Nanobody mutations against BadR, reviewed one mutant at a time

The target is the transcriptional activatory protein BadR, from bacteria; the sequence shown may be one domain of it.

Target sequence: MAQSAALLAQSETEGPDALSRDDPKLGLRAWLRLFGCSTLIENEIRKRLREEFDFTLPRFDLLAQLDKAEDGLVLGEASRRLMVSAGNITAITEGLLKTGYIVRDPDPNDKRVQRIRMTHAGRAAFKVMASAHADWINELFSALSAEEITALDRTLTKLKHGLQARLEK

Starting nanobody, numbered sequentially along the chain: DVQLQASGGGSVQAGGSLRLSCVASQNIDLGYVVGWYRQVPGSQRERVALILVINISYAGSVEGRFTISRDNAKNSIYLQMNNLKPEDSAVYYCRARDSKSYWGQGTQVTVSS

The two are predicted to dock like this:
């Protein structure tokens, strides 16, 4: 982490000409800027979730995944979607169970497997936090025009698809 | 806009109790996150208690002594403060938040030893 921060500081001082297509480090600079922006945004979102809602980013992310999965998620699937360990997903789930925002039941097709889903209160709480989150994202992207954000989204979608094809097993 | 009117502060000896009230000018349903905050001069305002739908959280320094509640029918938020300590002395502010934050004017609590 300290080395990545130092590299980000160096990349921020480079001028526009360093982005030329003939530059052999073009991909590296793009990666460092993507990583830097992602880290800055994530840290601010984490801070605001704590300040405004006494909530954590991993719990918010799990609720977001459950919002997309109307029938809930098996714990293993939740772990994969959040890209966290089995131990980590268990801790996140236990924390959310205490809030009353989720329930855990045996899977209807295999009672040895546990499935989690949001409660009505959880959906209400998520709606409140997601609305605030959307406002924060809009604020954090305020230096970019709508056209620039659209172009960024298109470019990152292309990158994601290429990464999935190259890395998928 | 929501206007919040806080009341119930005052002076009390250590070990005593106070009940703060906060009345909203319009309906505050479960879409509002409600809370109580406090501020000592020269310090940042700190969260004391929060209600997000059904989940309630407290600052560690007040847990077990303070109880936040809301009465949506009366558009009111309450803070019951028991076993008060001199370090609880502060101006207490209620807050209600939807897309914007609305703050009460504050009510002074002074706890003498």
């Amino acid at each position: 982490m300290a080395q990545s921060a130092a590299l980000l500081a160096q990349s921020e001082t480079e001028g526009p000409d360093a982005l030329s297509r003939d530059d052999p480090k073009l991909g590296l600079r793009a990666w460092l800027r993507l990583f830097g922006c992602s880290t800055l945004i994530e840290n601010e979102i984490r801070k605001r979730l704590r300040e405004e809602f006494d909530f954590t980013l991993p719990r918010f992310d799990l609720l977001a995944q459950l919002d997309k999965a109307e029938d809930g998620l098996v714990l293993g699937e939740a772990s994969r979607r959040l890209m966290v360990s089995a131990g980590n997903i268990t801790a996140i789930t236990e924390g959310l169970l205490k809030t009353g925002y989720i329930v855990r039941d045996p899977d209807p097709n295999d009672k040895r497997v546990q499935r989690i889903r949001m409660t009505h209160a959880g959906r209400a709480a998520f709606k409140v936090m997601a609305s605030a989150h959307a406002d924060w994202i809009n604020e954090l992207f305020s230096a970019l025009s709508a056209e620039e954000i659209t172009a960024l989204d298109r470019t990152l979608t292309k990158l994601k698809h290429g990464l999935q094809a190259r890395l998928e097993k | 806009d929501v206007q919040l009117q806080a009341s119930g502060g005052g002076s009390v000896q250590a070990g005593g109790s106070l009940r703060l009230s906060c009345v909203a000018s319009q309906n505050i349903d479960l879409g509002y996150v409600v809370g109580w905050y406090r501020q000592v001069p020269g310090s940042q305002r700190e969260r004391v208690a929060l209600i997000l739908v059904i989940n309630i959280s407290y600052a560690g320094s007040v847990e077990g002594r303070f109880t936040i509640s809301r009465d949506n029918a009366k558009n009111s938020i309450y803070l019951q403060m028991n076993n008060l300590k001199p370090e609880d002395s502060a101006v207490y502010y209620c807050r209600a938040r939807d897309s914007k934050s609305y703050w009460g004017q504050g009510t002074q609590v002074t706890v003498s030893s």

Every structure and outcome below is computed by a structure prediction model, and none has been confirmed by experiment.

1. The S101D mutant is set against the baseline, here the starting design, and its predicted binding to the target is indistinguishable. S101 sits in CDR3 without steady contact to the target, and D101 has none either. Small shifts appear elsewhere: the binder's N55 gains hydrogen bonds to the backbone of target T99 and to target Y101, R97 settles against A132, and L52 loses V128. The new negative charge is probably too remote to matter. The starting design remains the baseline.

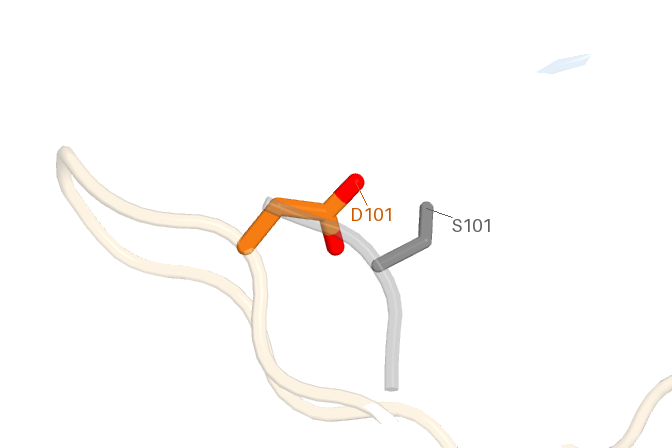
S101D in close-up, with the old side chain in gray and the new one in orange; no target residue, which would be blue, is close enough to be drawn. These views use one predicted model apiece and draw its polar contacts as dashes; the discussion ignores those that don't recur across predictions.

2. Applied to the baseline, L52F/S57H strongly disfavors binding in the prediction. Both residues are in CDR2. L52 lies against target F53, Y101, A125, V128 and M129, and its backbone hydrogen-bonds to Y101; S57 contacts D54 and hydrogen-bonds to it. The mutant's complex is not predicted with confidence, so its new contacts cannot be read. Both replacements are larger, and crowding is a plausible cause, but the pair does not show which mutation does the harm. The baseline stands.

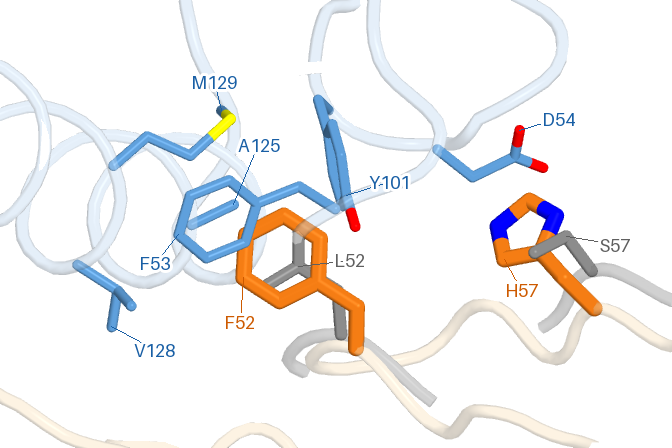
L52F/S57H in close-up, with target residues F53, D54, Y101, A125, V128 and M129.

3. Given L52W/R97L, the model would expect binding that is greatly diminished. L52 has the nonpolar contacts just described, while R97, in CDR3, forms a salt bridge with target E52. Again the model does not settle on a reliable placement, so the fate of W52 and L97 is unknown. Leucine cannot replace arginine's charge, and tryptophan is much bulkier than leucine; either change could contribute, and the two are not separated. The baseline is unchanged.

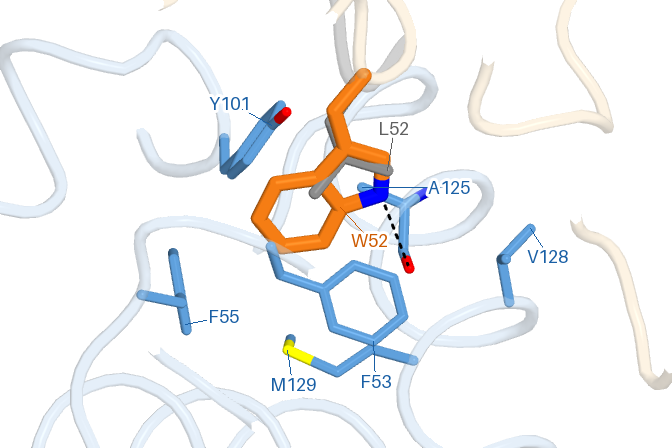
L52W from the L52W/R97L mutant, with target residues F53, F55, Y101, A125, V128 and M129.

4. The N55A mutant is set against the baseline, and its predicted binding to the target is indistinguishable. N55, in CDR2, lies against target T99 and Y101 in the starting design, and A55 keeps both contacts. The asparagine makes no hydrogen bond to the target in this baseline, which may be why trimming it to a small nonpolar side chain costs nothing visible. The mutation is not carried forward.

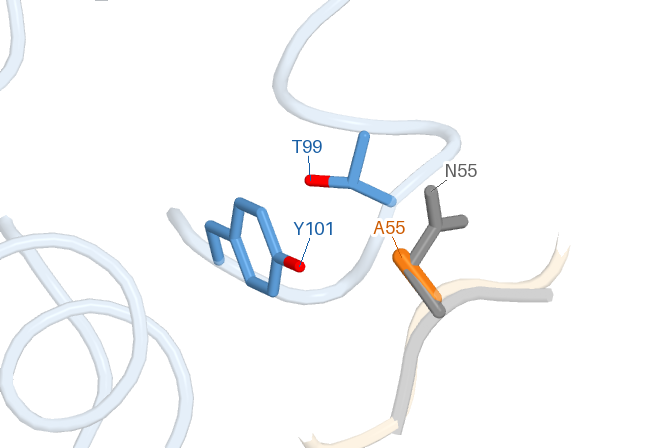
N55A in close-up, with target residues T99 and Y101.

5. Applied to the baseline, V33N disfavors binding, according to the model. V33, in CDR1, packs against target F53. N33 keeps that contact and its side chain adds a hydrogen bond to the backbone of E52. Nearby, Y37 gains a hydrogen bond to the backbone of E51, while R47 loses its own there and L52 loses its packing on Y101. A polar amide is probably a poorer partner for aromatic F53 than a nonpolar side chain, and the added hydrogen bonds do not make up for it. The baseline keeps V33.

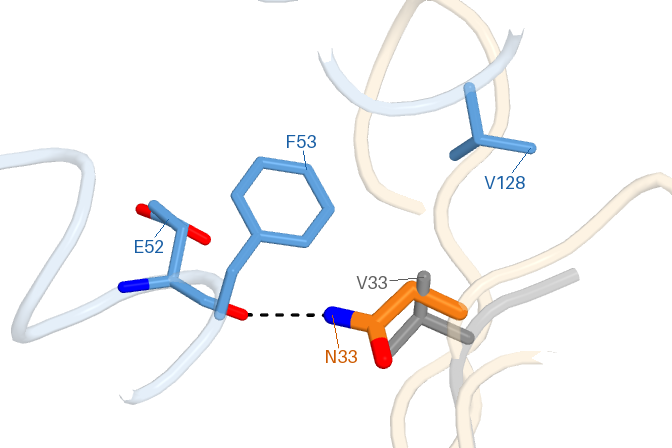
V33N in close-up, with target residues E52, F53 and V128.

6. Given V33A, the model would expect binding that is improved. A33 still packs on target F53, with less bulk than valine. Elsewhere, I54 gains contact with Y101, and N55 gains hydrogen bonds to Y101 and to the backbone of T99. In exchange, R47 loses its packing on D54, L52 loses its packing on Y101, and S57 loses its hydrogen bond to D54. The smaller nonpolar side chain may ease crowding beside F53. V33A is carried forward, and the design containing it becomes the baseline.

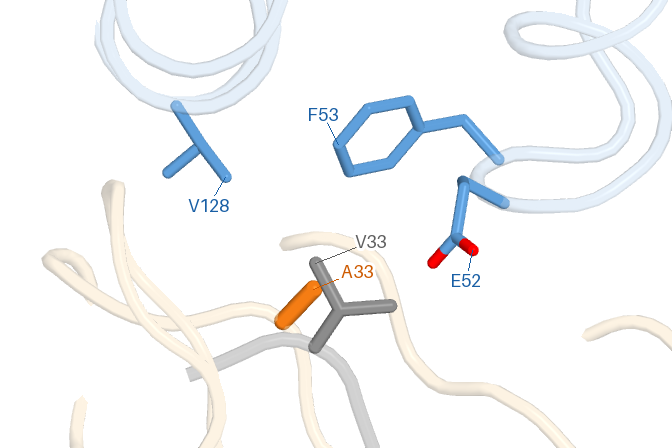
V33A in close-up, with target residues E52, F53 and V128.

7. The V53Y mutant is set against the baseline, and its predicted binding to the target is far inferior. V53, in CDR2, packs on three small target residues, A121, A124 and A125. Y53 keeps A121 and A124, loses A125, and both packs on and hydrogen-bonds to H120. R97 also gains contact with A132 and a salt bridge with D135, yet A33 loses F53, R47 loses its hydrogen bond to the backbone of R50, and I54 loses G100. Tyrosine is probably too large for this spot, whatever it gains at H120. V53 stays.

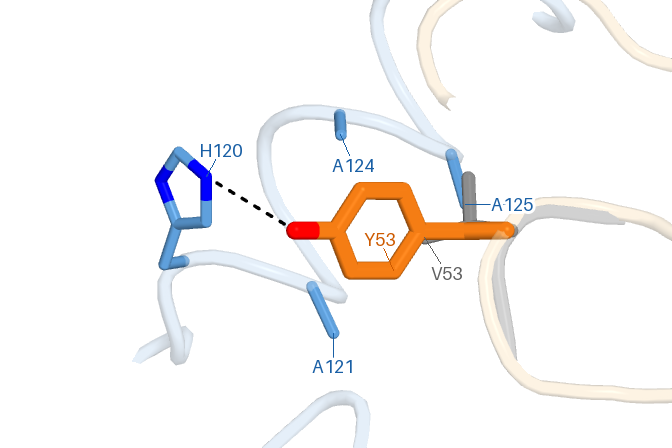
V53Y in close-up, with target residues H120, A121, A124 and A125.

8. Applied to the baseline, I54D disfavors binding in the prediction. I54, in CDR2, packs on target G100, Y101 and A121; D54 of the binder keeps only a slight touch on A121. The losses spread: A33 and L52 both come away from F53, and R97 loses its salt bridge with E52 while gaining contact with A132. A charged side chain is likely a poor replacement for a greasy one that rests on this surface. The baseline keeps I54.

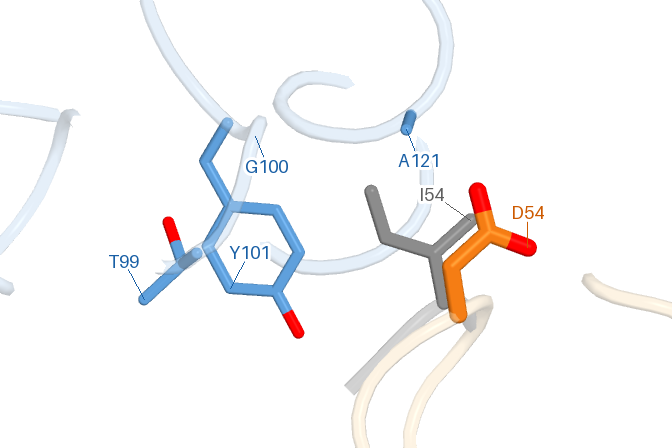
I54D in close-up, with target residues T99, G100, Y101 and A121.

9. Given N55W, the model would expect binding that is diminished. In the current baseline, N55 packs on target T99 and Y101 and hydrogen-bonds to Y101 and to the backbone of T99. W55 keeps the packing and adds K98, but both hydrogen bonds go. S57 gains a hydrogen bond to D54, and I54 loses Y101. Tryptophan's size is the likelier problem, since A55 also lacks those hydrogen bonds and is predicted to do no harm in the starting design. The baseline is unchanged.

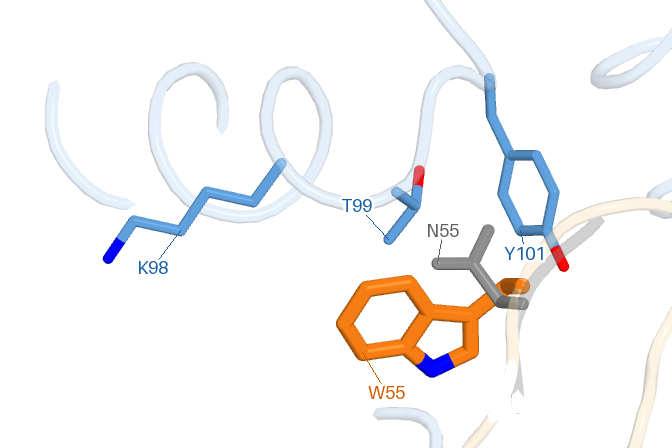
N55W in close-up, with target residues K98, T99 and Y101.

10. The I54L mutant is set against the baseline, and its predicted binding to the target is indistinguishable. L54 keeps the contacts of I54 with target G100 and A121 but loses Y101, while R97 gains contact with A132. Leucine and isoleucine are both nonpolar and equal in size, which probably explains why this swap is tolerated where aspartate is not. I54 remains in the baseline.

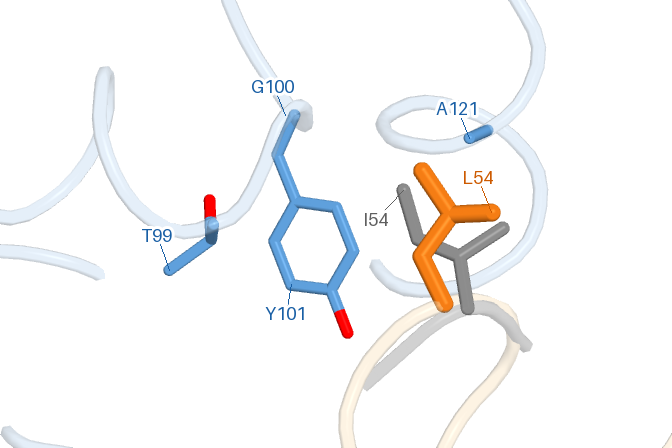
I54L in close-up, with target residues T99, G100, Y101 and A121.

11. Applied to the baseline, N55T is predicted to be binding-neutral. T55 still packs on target T99 and Y101 and keeps a hydrogen bond to Y101, but gives up the one to the backbone of T99. L52 also loses contact with V128. Threonine is compact and polar, like asparagine, so it plausibly fills much the same role. The mutation is not carried forward.

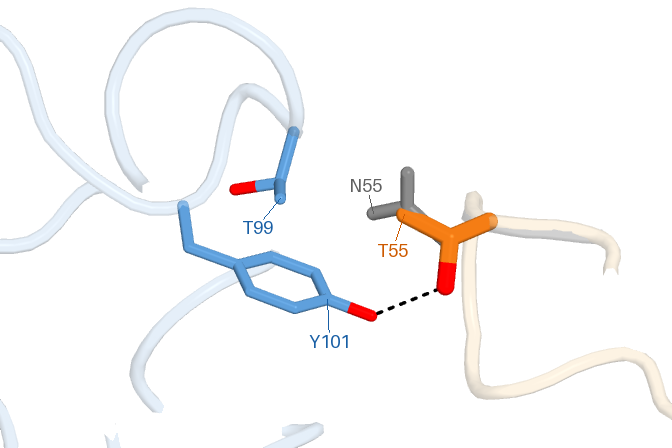
N55T in close-up, with target residues T99 and Y101.

12. Given A33I, the model would expect binding that is greatly diminished. A33 packs on target F53; I33 does too, and also reaches V128. Meanwhile L52 regains Y101 and loses V128. The contacts alone do not account for so large a drop. Since isoleucine is nonpolar like alanine but considerably bigger, crowding is the likeliest explanation. The baseline keeps A33.

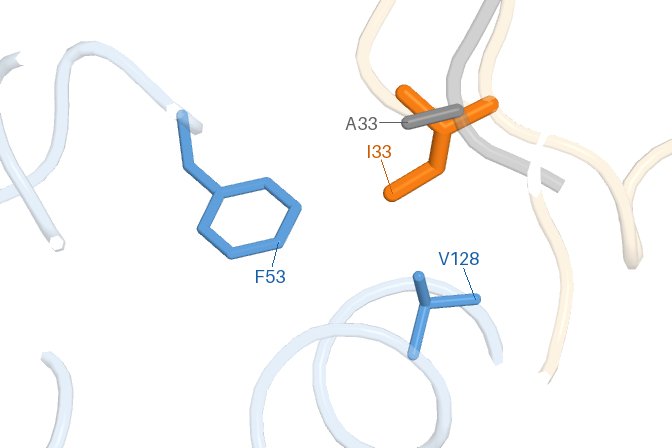
A33I in close-up, with target residues F53 and V128.

13. The N55K mutant is set against the baseline, and its predicted binding to the target is indistinguishable. K55 still packs on target T99 and Y101, but exchanges the two hydrogen bonds of N55 for a salt bridge with D54 and a hydrogen bond to that residue's backbone. S57 gains a hydrogen bond to D54 as well. The attraction between lysine and the acidic D54 may offset what is lost. N55 stays in the baseline.

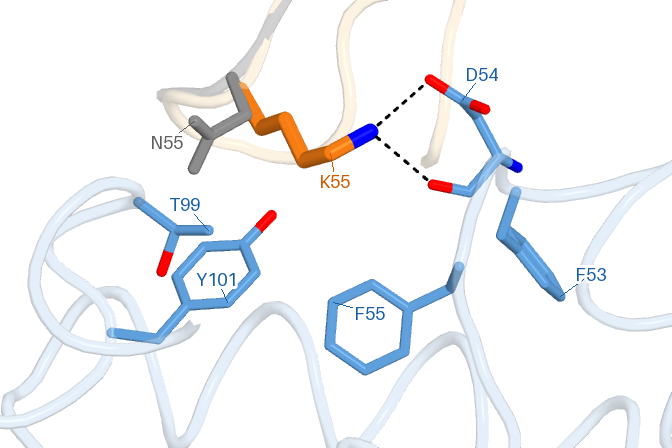
N55K in close-up, with target residues F53, D54, F55, T99 and Y101.

14. Applied to the baseline, Y32N/L52P strongly disfavors binding, by the model's estimate. Y32, in CDR1, only grazes target V128, whereas L52 packs on F53, A125, V128 and M129 and hydrogen-bonds to Y101 through its backbone. The mutant has no trustworthy predicted placement, so nothing can be said of its contacts. Losing leucine's bulk for a rigid proline is a plausible cause, but the part played by Y32N is not isolated. The baseline stands.

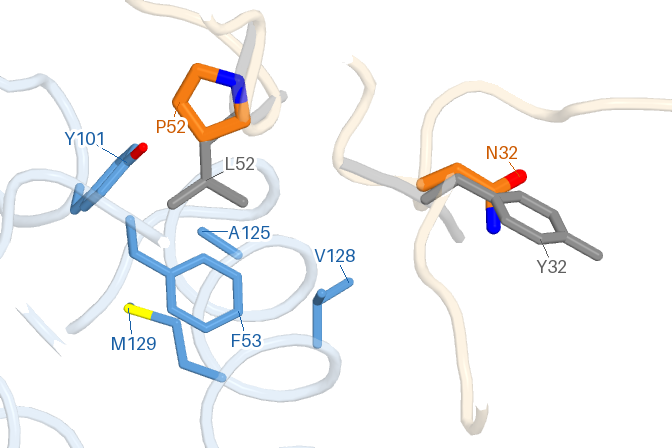
Y32N/L52P in close-up, with target residues F53, Y101, A125, V128 and M129.

15. Given I56P/D98S, the model would expect binding that is improved. I56, in CDR2, has no steady target contact, and neither does P56. D98, in CDR3, lightly touches target V128; S98 lightly touches K127, V128 and S131. Around them, A33 trades F53 for V128, and R47 moves a hydrogen bond from the backbone of R50 to that of E52, which it also packs against. An uncharged serine may sit more easily beside nonpolar V128, but the contacts do not settle the matter, and the mutations are not separated. Both are carried forward into a new baseline.

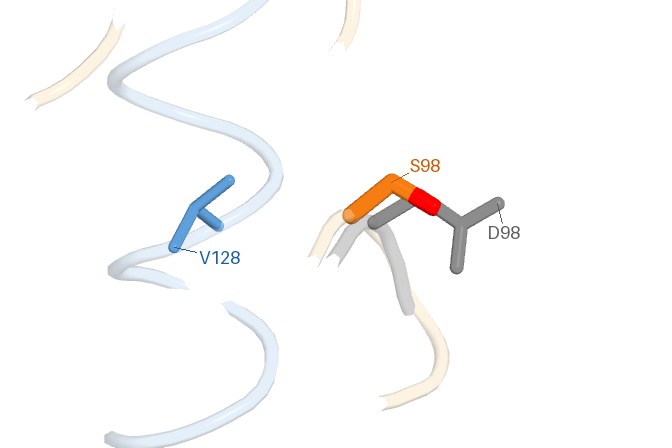
D98S from the I56P/D98S mutant, with the old binder laid onto the new pose and target residue V128 shown.

16. The I28V mutant is set against the baseline, and its predicted binding to the target is superior. Position 28, in CDR1, has no steady target contact before or after. The changes lie elsewhere: Y32 now packs on target A124 and V128, and A33 regains F53, while R47 loses its contacts with E52 and L52 loses V128. Any benefit is presumably indirect, perhaps through the slightly smaller side chain, and the contacts do not show how. I28V is carried forward.

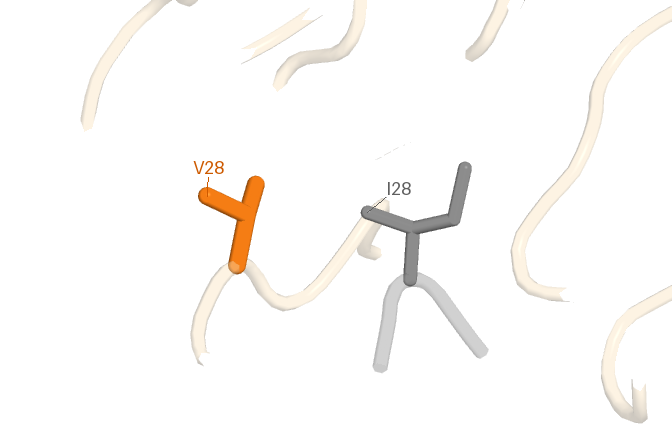
I28V in close-up, with the old binder laid onto the new pose; no target residue is close enough to be drawn.

The best design overall is therefore the one carrying I28V, V33A, I56P and D98S, with predicted binding far superior to the starting design: DVQLQASGGGSVQAGGSLRLSCVASQNVDLGYAVGWYRQVPGSQRERVALILVINPSYAGSVEGRFTISRDNAKNSIYLQMNNLKPEDSAVYYCRARSSKSYWGQGTQVTVSS

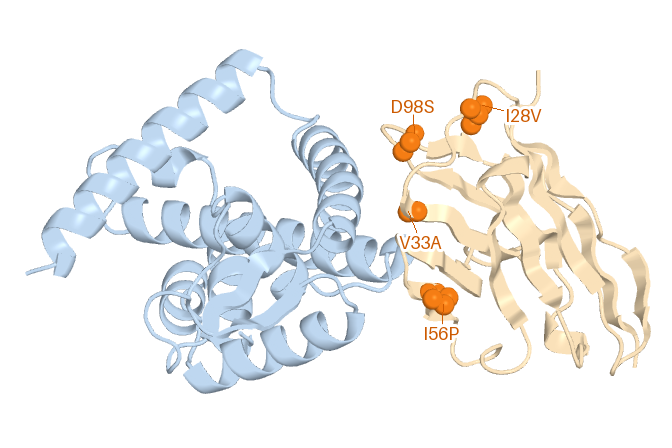
The whole final complex, with the target in pale blue, the binder in pale orange, and the side chains that differ from the start as orange spheres.

What the predictions favor for this target is a compact, nonpolar center flanked by charge. At position 33, beside target F53, a small nonpolar side chain does best: alanine is preferred to valine, while polar asparagine and bulky isoleucine both lose. Position 53 lies against A121, A124 and A125, where valine suits and tyrosine does not. Position 54 accepts isoleucine or leucine but not aspartate.

Leucine at 52 reaches F53, Y101, A125 and M129 in the final model and is best kept. Phenylalanine, tryptophan and proline there all coincide with severe predicted losses, though each comes with a second mutation. Position 55 is forgiving: asparagine, alanine, threonine and lysine score alike in the backgrounds tried, and only tryptophan is worse, so excess size is the thing to avoid.

Around this center, the target's acidic residues favor positive charge. In the final model R47 pairs with D54, R95 with E52, and R97 with D135. R47 and R95 are never varied, and R97 is changed only alongside L52W, so keeping them is a sensible inference, not a tested rule. Finally, positions 28, 56 and 98 make little or no direct contact, yet mutations there accompany predicted gains, so residues beyond the main contacts deserve attention too.